The target was the UPF0291 protein E7563_06985 from Eubacteriales, possibly a single domain of it, and the binder was a 90-residue helical miniprotein. Structures and changes in binding were all predicted by computation; nothing was measured.

Target sequence: MDSTLRRINELAKKKRETGLTPEEQAEQKELYKVYLGGIRTQFESTLDNVSVKDENGKVVPFKEAYPKKQG

Starting design: SLKELLEILKQLAKQWDIISEIGRDFPDLEDETEEARKAISEIAEAVAESASDDGDSDLAKYVYDYNSEDFYDARKLIEAVEEKIEEEEQ

Backbone model:
């Protein structure tokens, strides 16, 4: 995700300064699709590294204390 | 930790701004932007509820207001989160 965001920012800056070629516009759109589709996974992965205290004061992973709704 | 949760909320709010920009520039990506907004809203609500457990209802209120308005200014949420992080550092 970091490299996707980096390239998105590079293309956005270029668009403002000089404009984008049709190839660069297509690349930007594909990068945005990847970015948008990856948001849930990115933040769920980030939350894997987060701990909170439960009702008893024990440190537990966030996902054990606040599990996501599953269908 | 609370500081980690607050920083995640700040990052979620920043993504909302980016998604809004994408939606304006690429209307044909509406399905993708809507799914991303849904993910942010669901995750932000869970994180804010966790961060608010010690009776800090101001943050939960900001997240609730943000989630109930399609184009609510994410800057207000970011400012509230930054204020909470500063309080935790003191």
């Amino acid at each position: 995700m970091d490299s996707t965001l980096r390239r998105i920012n590079e293309l956005a800056k270029k668009k403002r300064e000089t404009g984008l070629t049709p190839e660069e516009q297509a690349e930007q759109k594909e990068l945005y699709k990847v970015y948008l589709g990856g948001i849930r996974t990115q933040f769920e992965s980030t939350l894997d590294n987060v701990s909170v205290k439960d009702e008893n004061g024990k440190v537990v992973p966030f996902k054990e204390a606040y599990p996501k709704k599953q269908g | 930790s609370l500081k980690e949760l607050l920083e995640i909320l700040k990052q979620l709010a920043k993504q909302w701004d980016i998604i809004s920009e994408i939606g304006r520039d690429f209307p044909d990506l509406e399905d993708e932007t809507e799914e991303a907004r849904k993910a942010i809203s669901e995750i932000a609500e869970a994180v804010a509820e966790s961060a608010s457990d010690d009776g800090d209802s101001d943050l939960a209120k900001y997240v609730y207001d943000y989630n109930s308005e399609d184009f609510y200014d994410a800057r207000k949420l970011i400012e509230a989160v930054e204020e909470k992080i500063e309080e935790e550092e003191q």

The binder's first two helices lay along a largely hydrophobic helical face of the target. In helix 1, Ile8, Leu12, Ile19 and Ile22 covered a stretch from target Leu47 through Phe43 to Tyr32. In the connecting loop, Phe26 and Asp28 met target Lys29. Helix 2 ran back past target Arg40, which paired with binder Glu35 and Glu42, and on to target Phe62 and Tyr66.

## I8V

I8V left predicted binding essentially unchanged. The shorter side chain in helix 1 kept target Leu47 but lost Thr46. New contacts elsewhere, including binder Ile43 against target Phe43, may have compensated. The substitution was not kept.

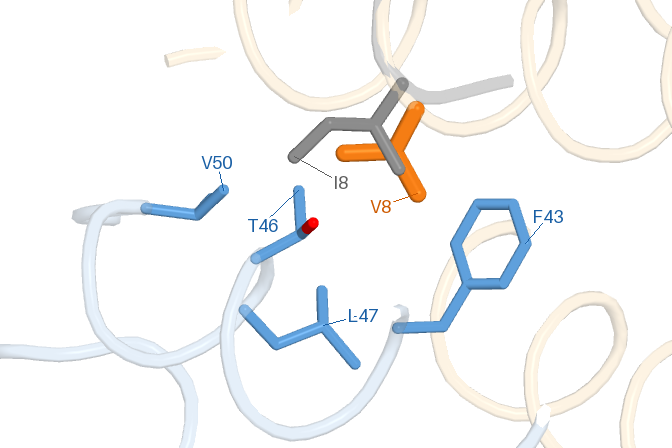
I8V beside target Phe43, Thr46, Leu47 and Val50, with the old side chain gray, the new one orange and target residues blue. Each close-up shows one of several predicted models, with close polar atoms joined by dashes; only those that persist from model to model count as bonds in the text.

## D28E

D28E made no appreciable predicted difference. Glutamate preserved the loop's salt bridge to target Lys29 and added some packing against it, suggesting that either acid could serve. Asp28 stayed.

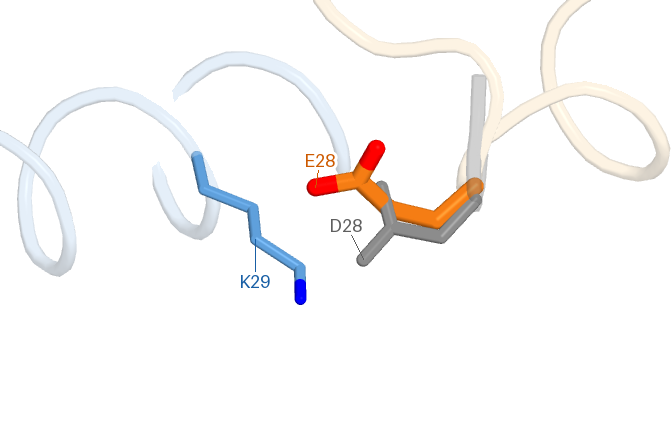
D28E with target Lys29.

## A36V + S50M

This mutant was predicted to bind more weakly and was dropped. In helix 2, Val36 touched target Ile39 instead of Leu36, while Met50 left target Phe62 and Tyr66 for Val52. Binder Ala39 and Ile40 also lost their contacts, so the added bulk at either site may have displaced the helix.

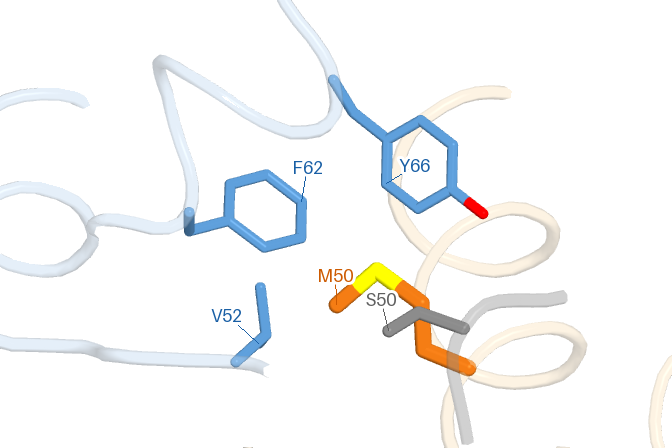
S50M near target Val52, Phe62 and Tyr66, with the old binder overlaid on the new pose.

## A46R + V47I

A46R + V47I gave a predicted gain and became the parent sequence. Ala46 had only grazed target Phe62 and Tyr66. Arg46 packed against both, reached Pro67 and Lys68, formed a salt bridge with target Glu44 and hydrogen-bonded to the Tyr66 backbone. Ile47 made less contact than valine, losing target Leu47. Arginine's long, charged side chain seemed the likelier contributor, though it was not tested alone.

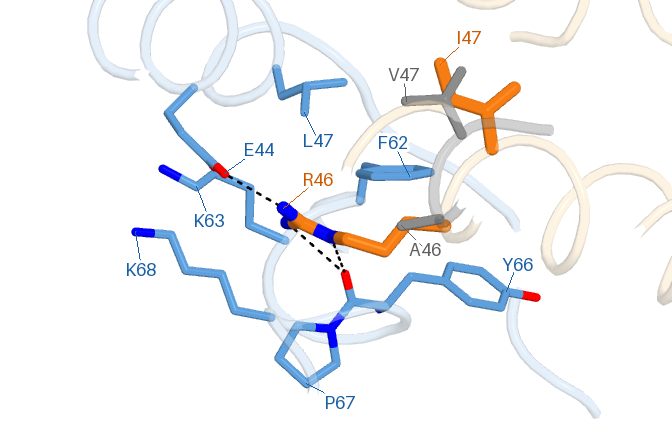
A46R + V47I among target Glu44, Leu47, Phe62, Tyr66, Pro67 and Lys68.

## I18R

Predicted binding held steady with I18R. Arginine in helix 1 lay against target Tyr35 as isoleucine had, its hydrocarbon stem presumably doing the same job. The parent sequence was retained.

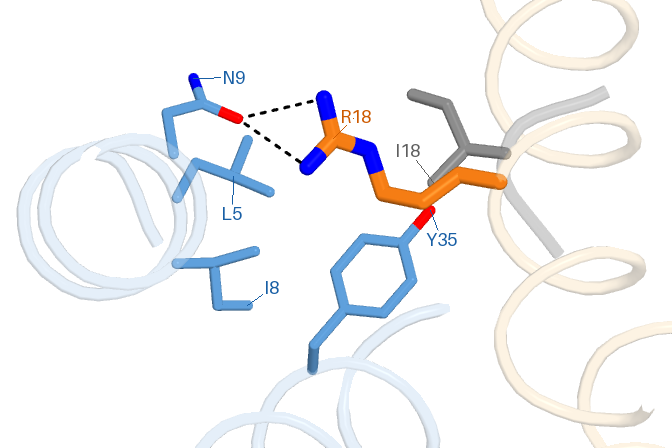
I18R near target Leu5, Ile8, Asn9 and Tyr35.

## E4L + R46Q + E49P

The result was a predicted loss, and the mutant was set aside. Leu4 improved contact with target Val50, but Gln46 lost arginine's salt bridge and hydrogen bond, touching only target Lys68. Pro49 gave up glutamate's contacts with target Tyr66 and Lys69, and proline may also have strained helix 2.

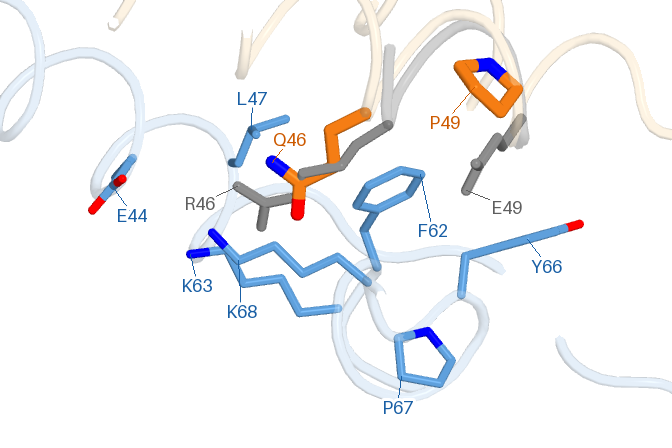
R46Q + E49P near target Glu44, Phe62, Tyr66, Pro67 and Lys68.

## E4L + L12W + I22M

These helix 1 substitutions were predicted to weaken binding and were discarded. Leu4 again met target Val50, Trp12 stayed on target Phe43, and Met22 added target Ile8 to isoleucine's partners. Binder Gln11 lost Phe43, perhaps crowded out by tryptophan, but the contacts did not clearly explain the loss.

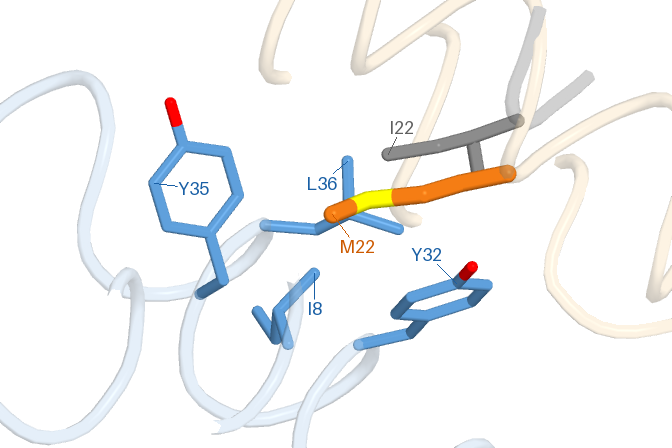
I22M with target Ile8, Tyr32, Tyr35 and Leu36.

## F26Y + A36W + E49L

A large predicted loss ruled this mutant out. Tyr26 kept phenylalanine's contacts, while Leu49 held target Tyr66 without the salt bridge to Lys69. Trp36 spread from target Ile39 onto Leu36, Arg40 and Phe43, but binder Ala39 and Ile40 lost contact and Glu42 lost its bridge to target Arg40. The bulky ring may have propped helix 2 away from the surface.

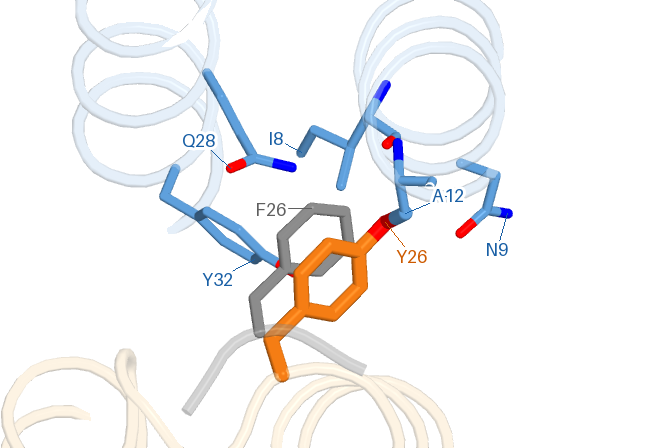
F26Y near target Gln28 and Tyr32, with the old binder overlaid on the new pose.

## E49K + Y64K

E49K + Y64K was predicted to be neutral and was not adopted. Lys49 still packed against target Tyr66, but the charge reversal removed the salt bridge to target Lys69, which therefore appeared dispensable. Position 64, in helix 3, had no lasting target contact before or after.

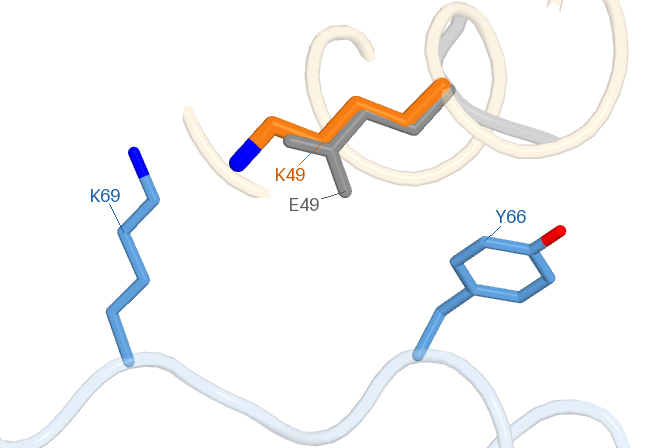
E49K with target Tyr66 and Lys69.

## I18L + R46M

This pair was predicted to bind more weakly, so the parent sequence stood. Leu18 kept target Tyr35. Met46 retained target Phe62 and Lys68 but lost Tyr66, Pro67 and the salt bridge to Glu44. A long side chain without arginine's charged, hydrogen-bonding tip seemed insufficient.

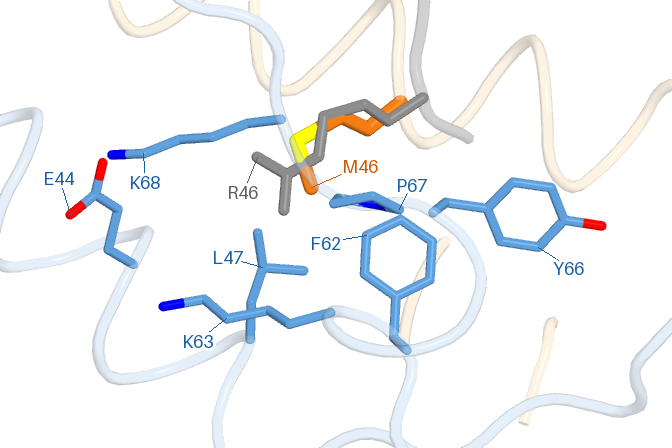
R46M among target Glu44, Phe62, Tyr66, Pro67 and Lys68.

## I18L + I19Y

I18L + I19Y brought a predicted loss and was not carried forward. Leu18 added target Tyr32 to its Tyr35 contact, and Tyr19 remained on target Leu36. However, binder Ile22 lost target Tyr35 and binder Ile40 lost target Ile39, possibly because the larger ring disturbed neighboring packing.

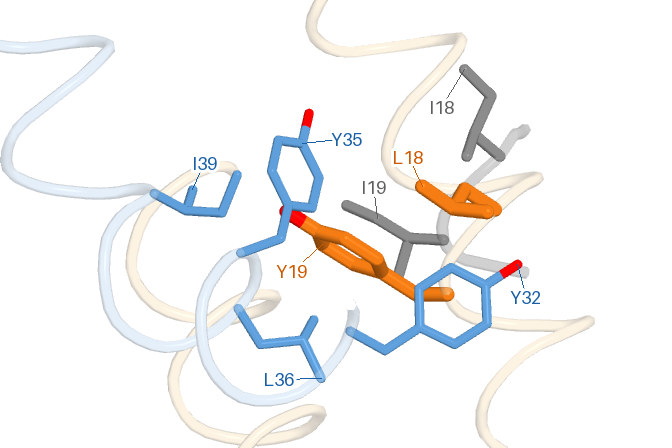
I18L + I19Y against target Tyr32, Tyr35, Leu36 and Ile39.

## I22V

No clear predicted change followed I22V. Valine kept target Tyr32 but no longer reached Tyr35 or Leu36; the contacts did not reveal why this cost so little. Ile22 remained.

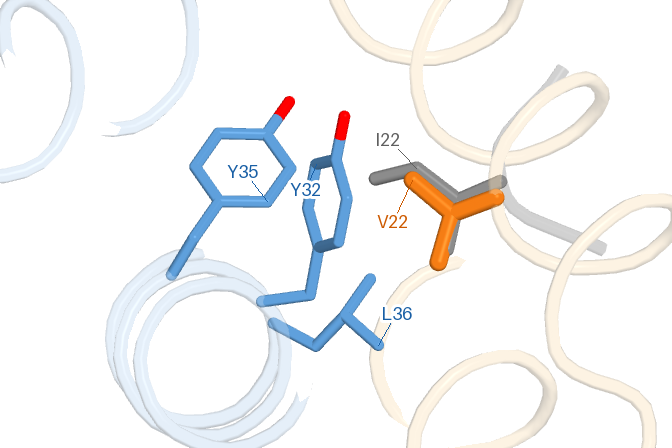
I22V with target Tyr32, Tyr35 and Leu36.

## I8M + L29M + I43M

The triple methionine mutant showed a predicted loss and was dropped. Met8 lost target Phe43, Met29 in the loop traded target Leu36 for Tyr32, and Met43 packed against target Phe43 and Leu47, which isoleucine had only brushed. Binder Gln11 and Ile40 lost contacts too. Flexible methionines may have fitted less snugly than the branched residues.

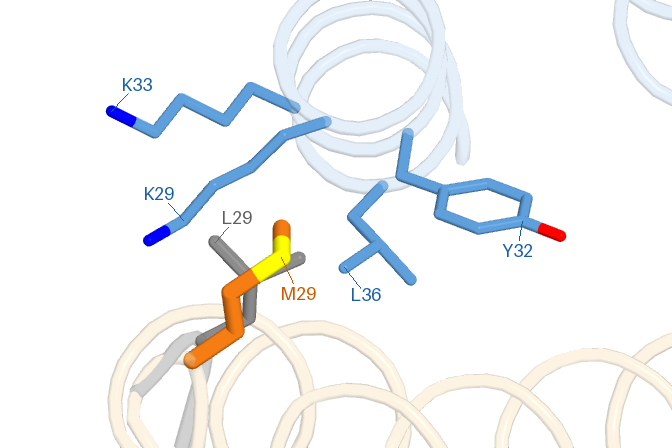
L29M near target Lys29, Tyr32, Lys33 and Leu36.

## I18R + S41M + S50A

This mutant was predicted to bind more tightly and became the parent sequence. Arg18 stayed on target Tyr35, and Met41, like serine, made no persistent target contact. Ala50 touched target Phe62 as well as Tyr66, whereas serine had reached only Tyr66. Since I18R alone had been neutral, a small, nonpolar, helix-favoring residue beside these rings was a plausible, though not isolated, cause.

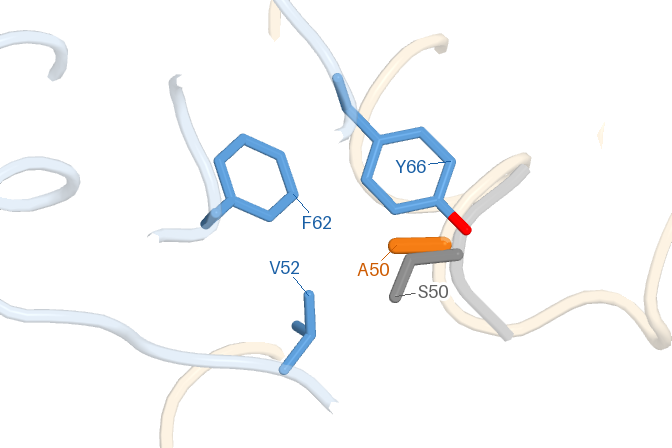
S50A with target Val52, Phe62 and Tyr66.

## R18Q + R46S + A50S

Predicted binding weakened with R18Q + R46S + A50S, and none was kept. Gln18 added a hydrogen bond to target Tyr35, and Ser50 preserved alanine's contacts. Ser46 touched only target Phe62, so losing arginine's reach and polar interactions was the most evident explanation.

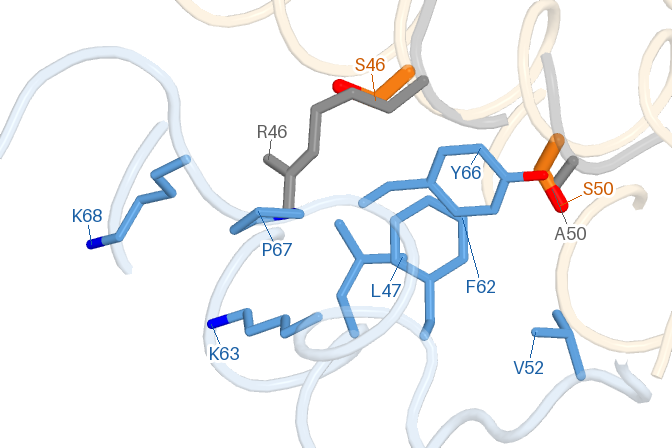
R46S + A50S near target Phe62, Tyr66, Pro67 and Lys68.

## I43Q + A50E

Here the predicted loss was large, and the parent sequence stood. Gln43 touched target Phe43 instead of Glu44. Glu50 hydrogen-bonded to target Tyr66 and reached Val52 but lost Phe62, while binder Arg46 lost target Pro67 and Glu49 lost its salt bridge. Both substitutions put polar groups near hydrophobic surface, where shedding water was probably costly.

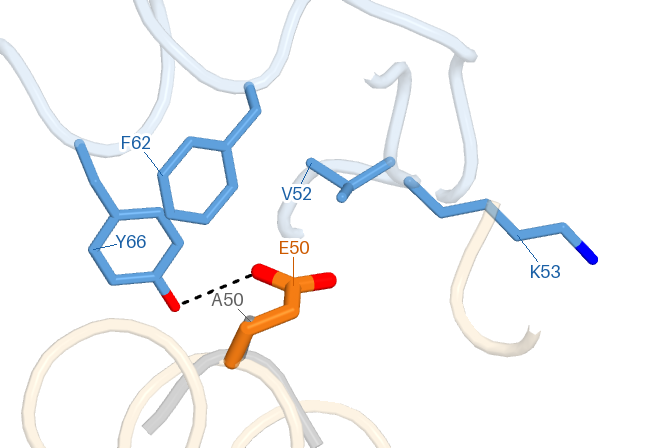
A50E near target Val52, Lys53, Phe62 and Tyr66.

## L5K + R46N + E49R

This mutant was predicted to bind far more weakly and was discarded. Lys5 gave up leucine's packing against target Val50 and Phe62, and binder Glu4 and Ile8 also lost contacts, suggesting that the start of helix 1 had loosened. Asn46 kept the backbone hydrogen bond to target Tyr66 but lost Glu44, Pro67 and Lys68. Arg49 held Tyr66 without bridging to target Lys69.

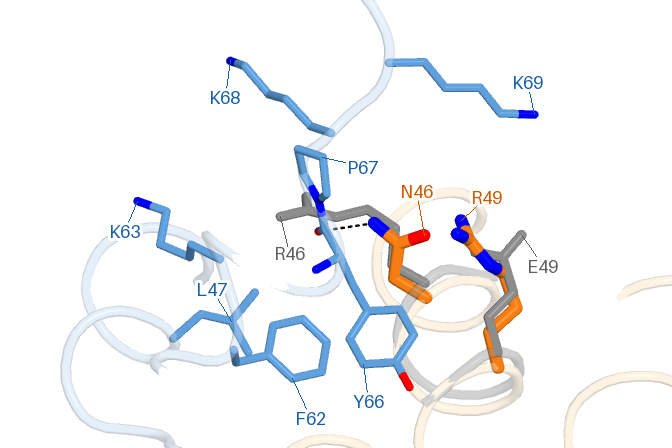
R46N + E49R near target Phe62, Tyr66, Pro67, Lys68 and Lys69.

## F26A

F26A produced a predicted gain and was kept. Alanine in the loop lost target Gln28 but still touched Lys29 and Tyr32. Neighboring binder Asp25 gained a salt bridge to target Lys15 and a hydrogen bond to Tyr32, and binder Arg18 reached target Leu5. Removing the ring apparently let this end of helix 1 settle against the target.

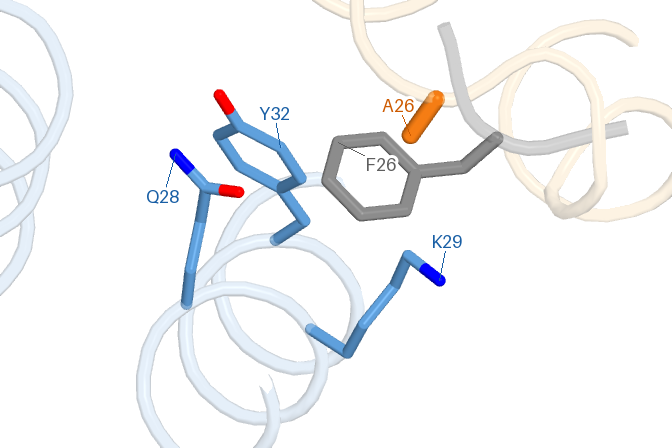
F26A with target Gln28, Lys29 and Tyr32.

## What the predictions favored

The best design carried I18R + F26A + S41M + A46R + V47I + S50A and was predicted to bind far more tightly than the starting design, with a confidently modelled interface.

Final design: SLKELLEILKQLAKQWDRISEIGRDAPDLEDETEEARKAIMEIAERIAEAASDDGDSDLAKYVYDYNSEDFYDARKLIEAVEEKIEEEEQ

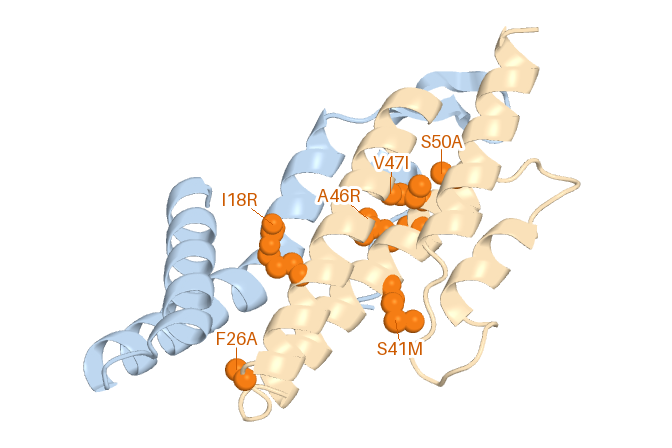
The final complex, with the target pale blue, the binder pale orange and side chains that differ from the start as orange spheres.

The predictions favored aliphatic side chains at binder positions 5, 8, 12, 19 and 22, covering the target's hydrophobic face from Tyr32 to Val50, plus Phe62. Valine was tolerated at 8 and 22, and arginine at 18. Acids at binder 25, 28, 35 and 42 matched target Lys15, Lys29 and Arg40, whereas the charge at 49 seemed to matter little.

At binder 46 they favored arginine, linking target Glu44 to the Phe62–Lys68 region; every mutant replacing it had a predicted loss, though each carried other substitutions. Alanine was preferred at 26, the only gain traced to a single substitution, and apparently at 36 and 50. The things to avoid, inferred from combined substitutions, were extra bulk at 12, 19, 36 and 50, charge at 5 and 50, a polar residue at 43, and proline in helix 2.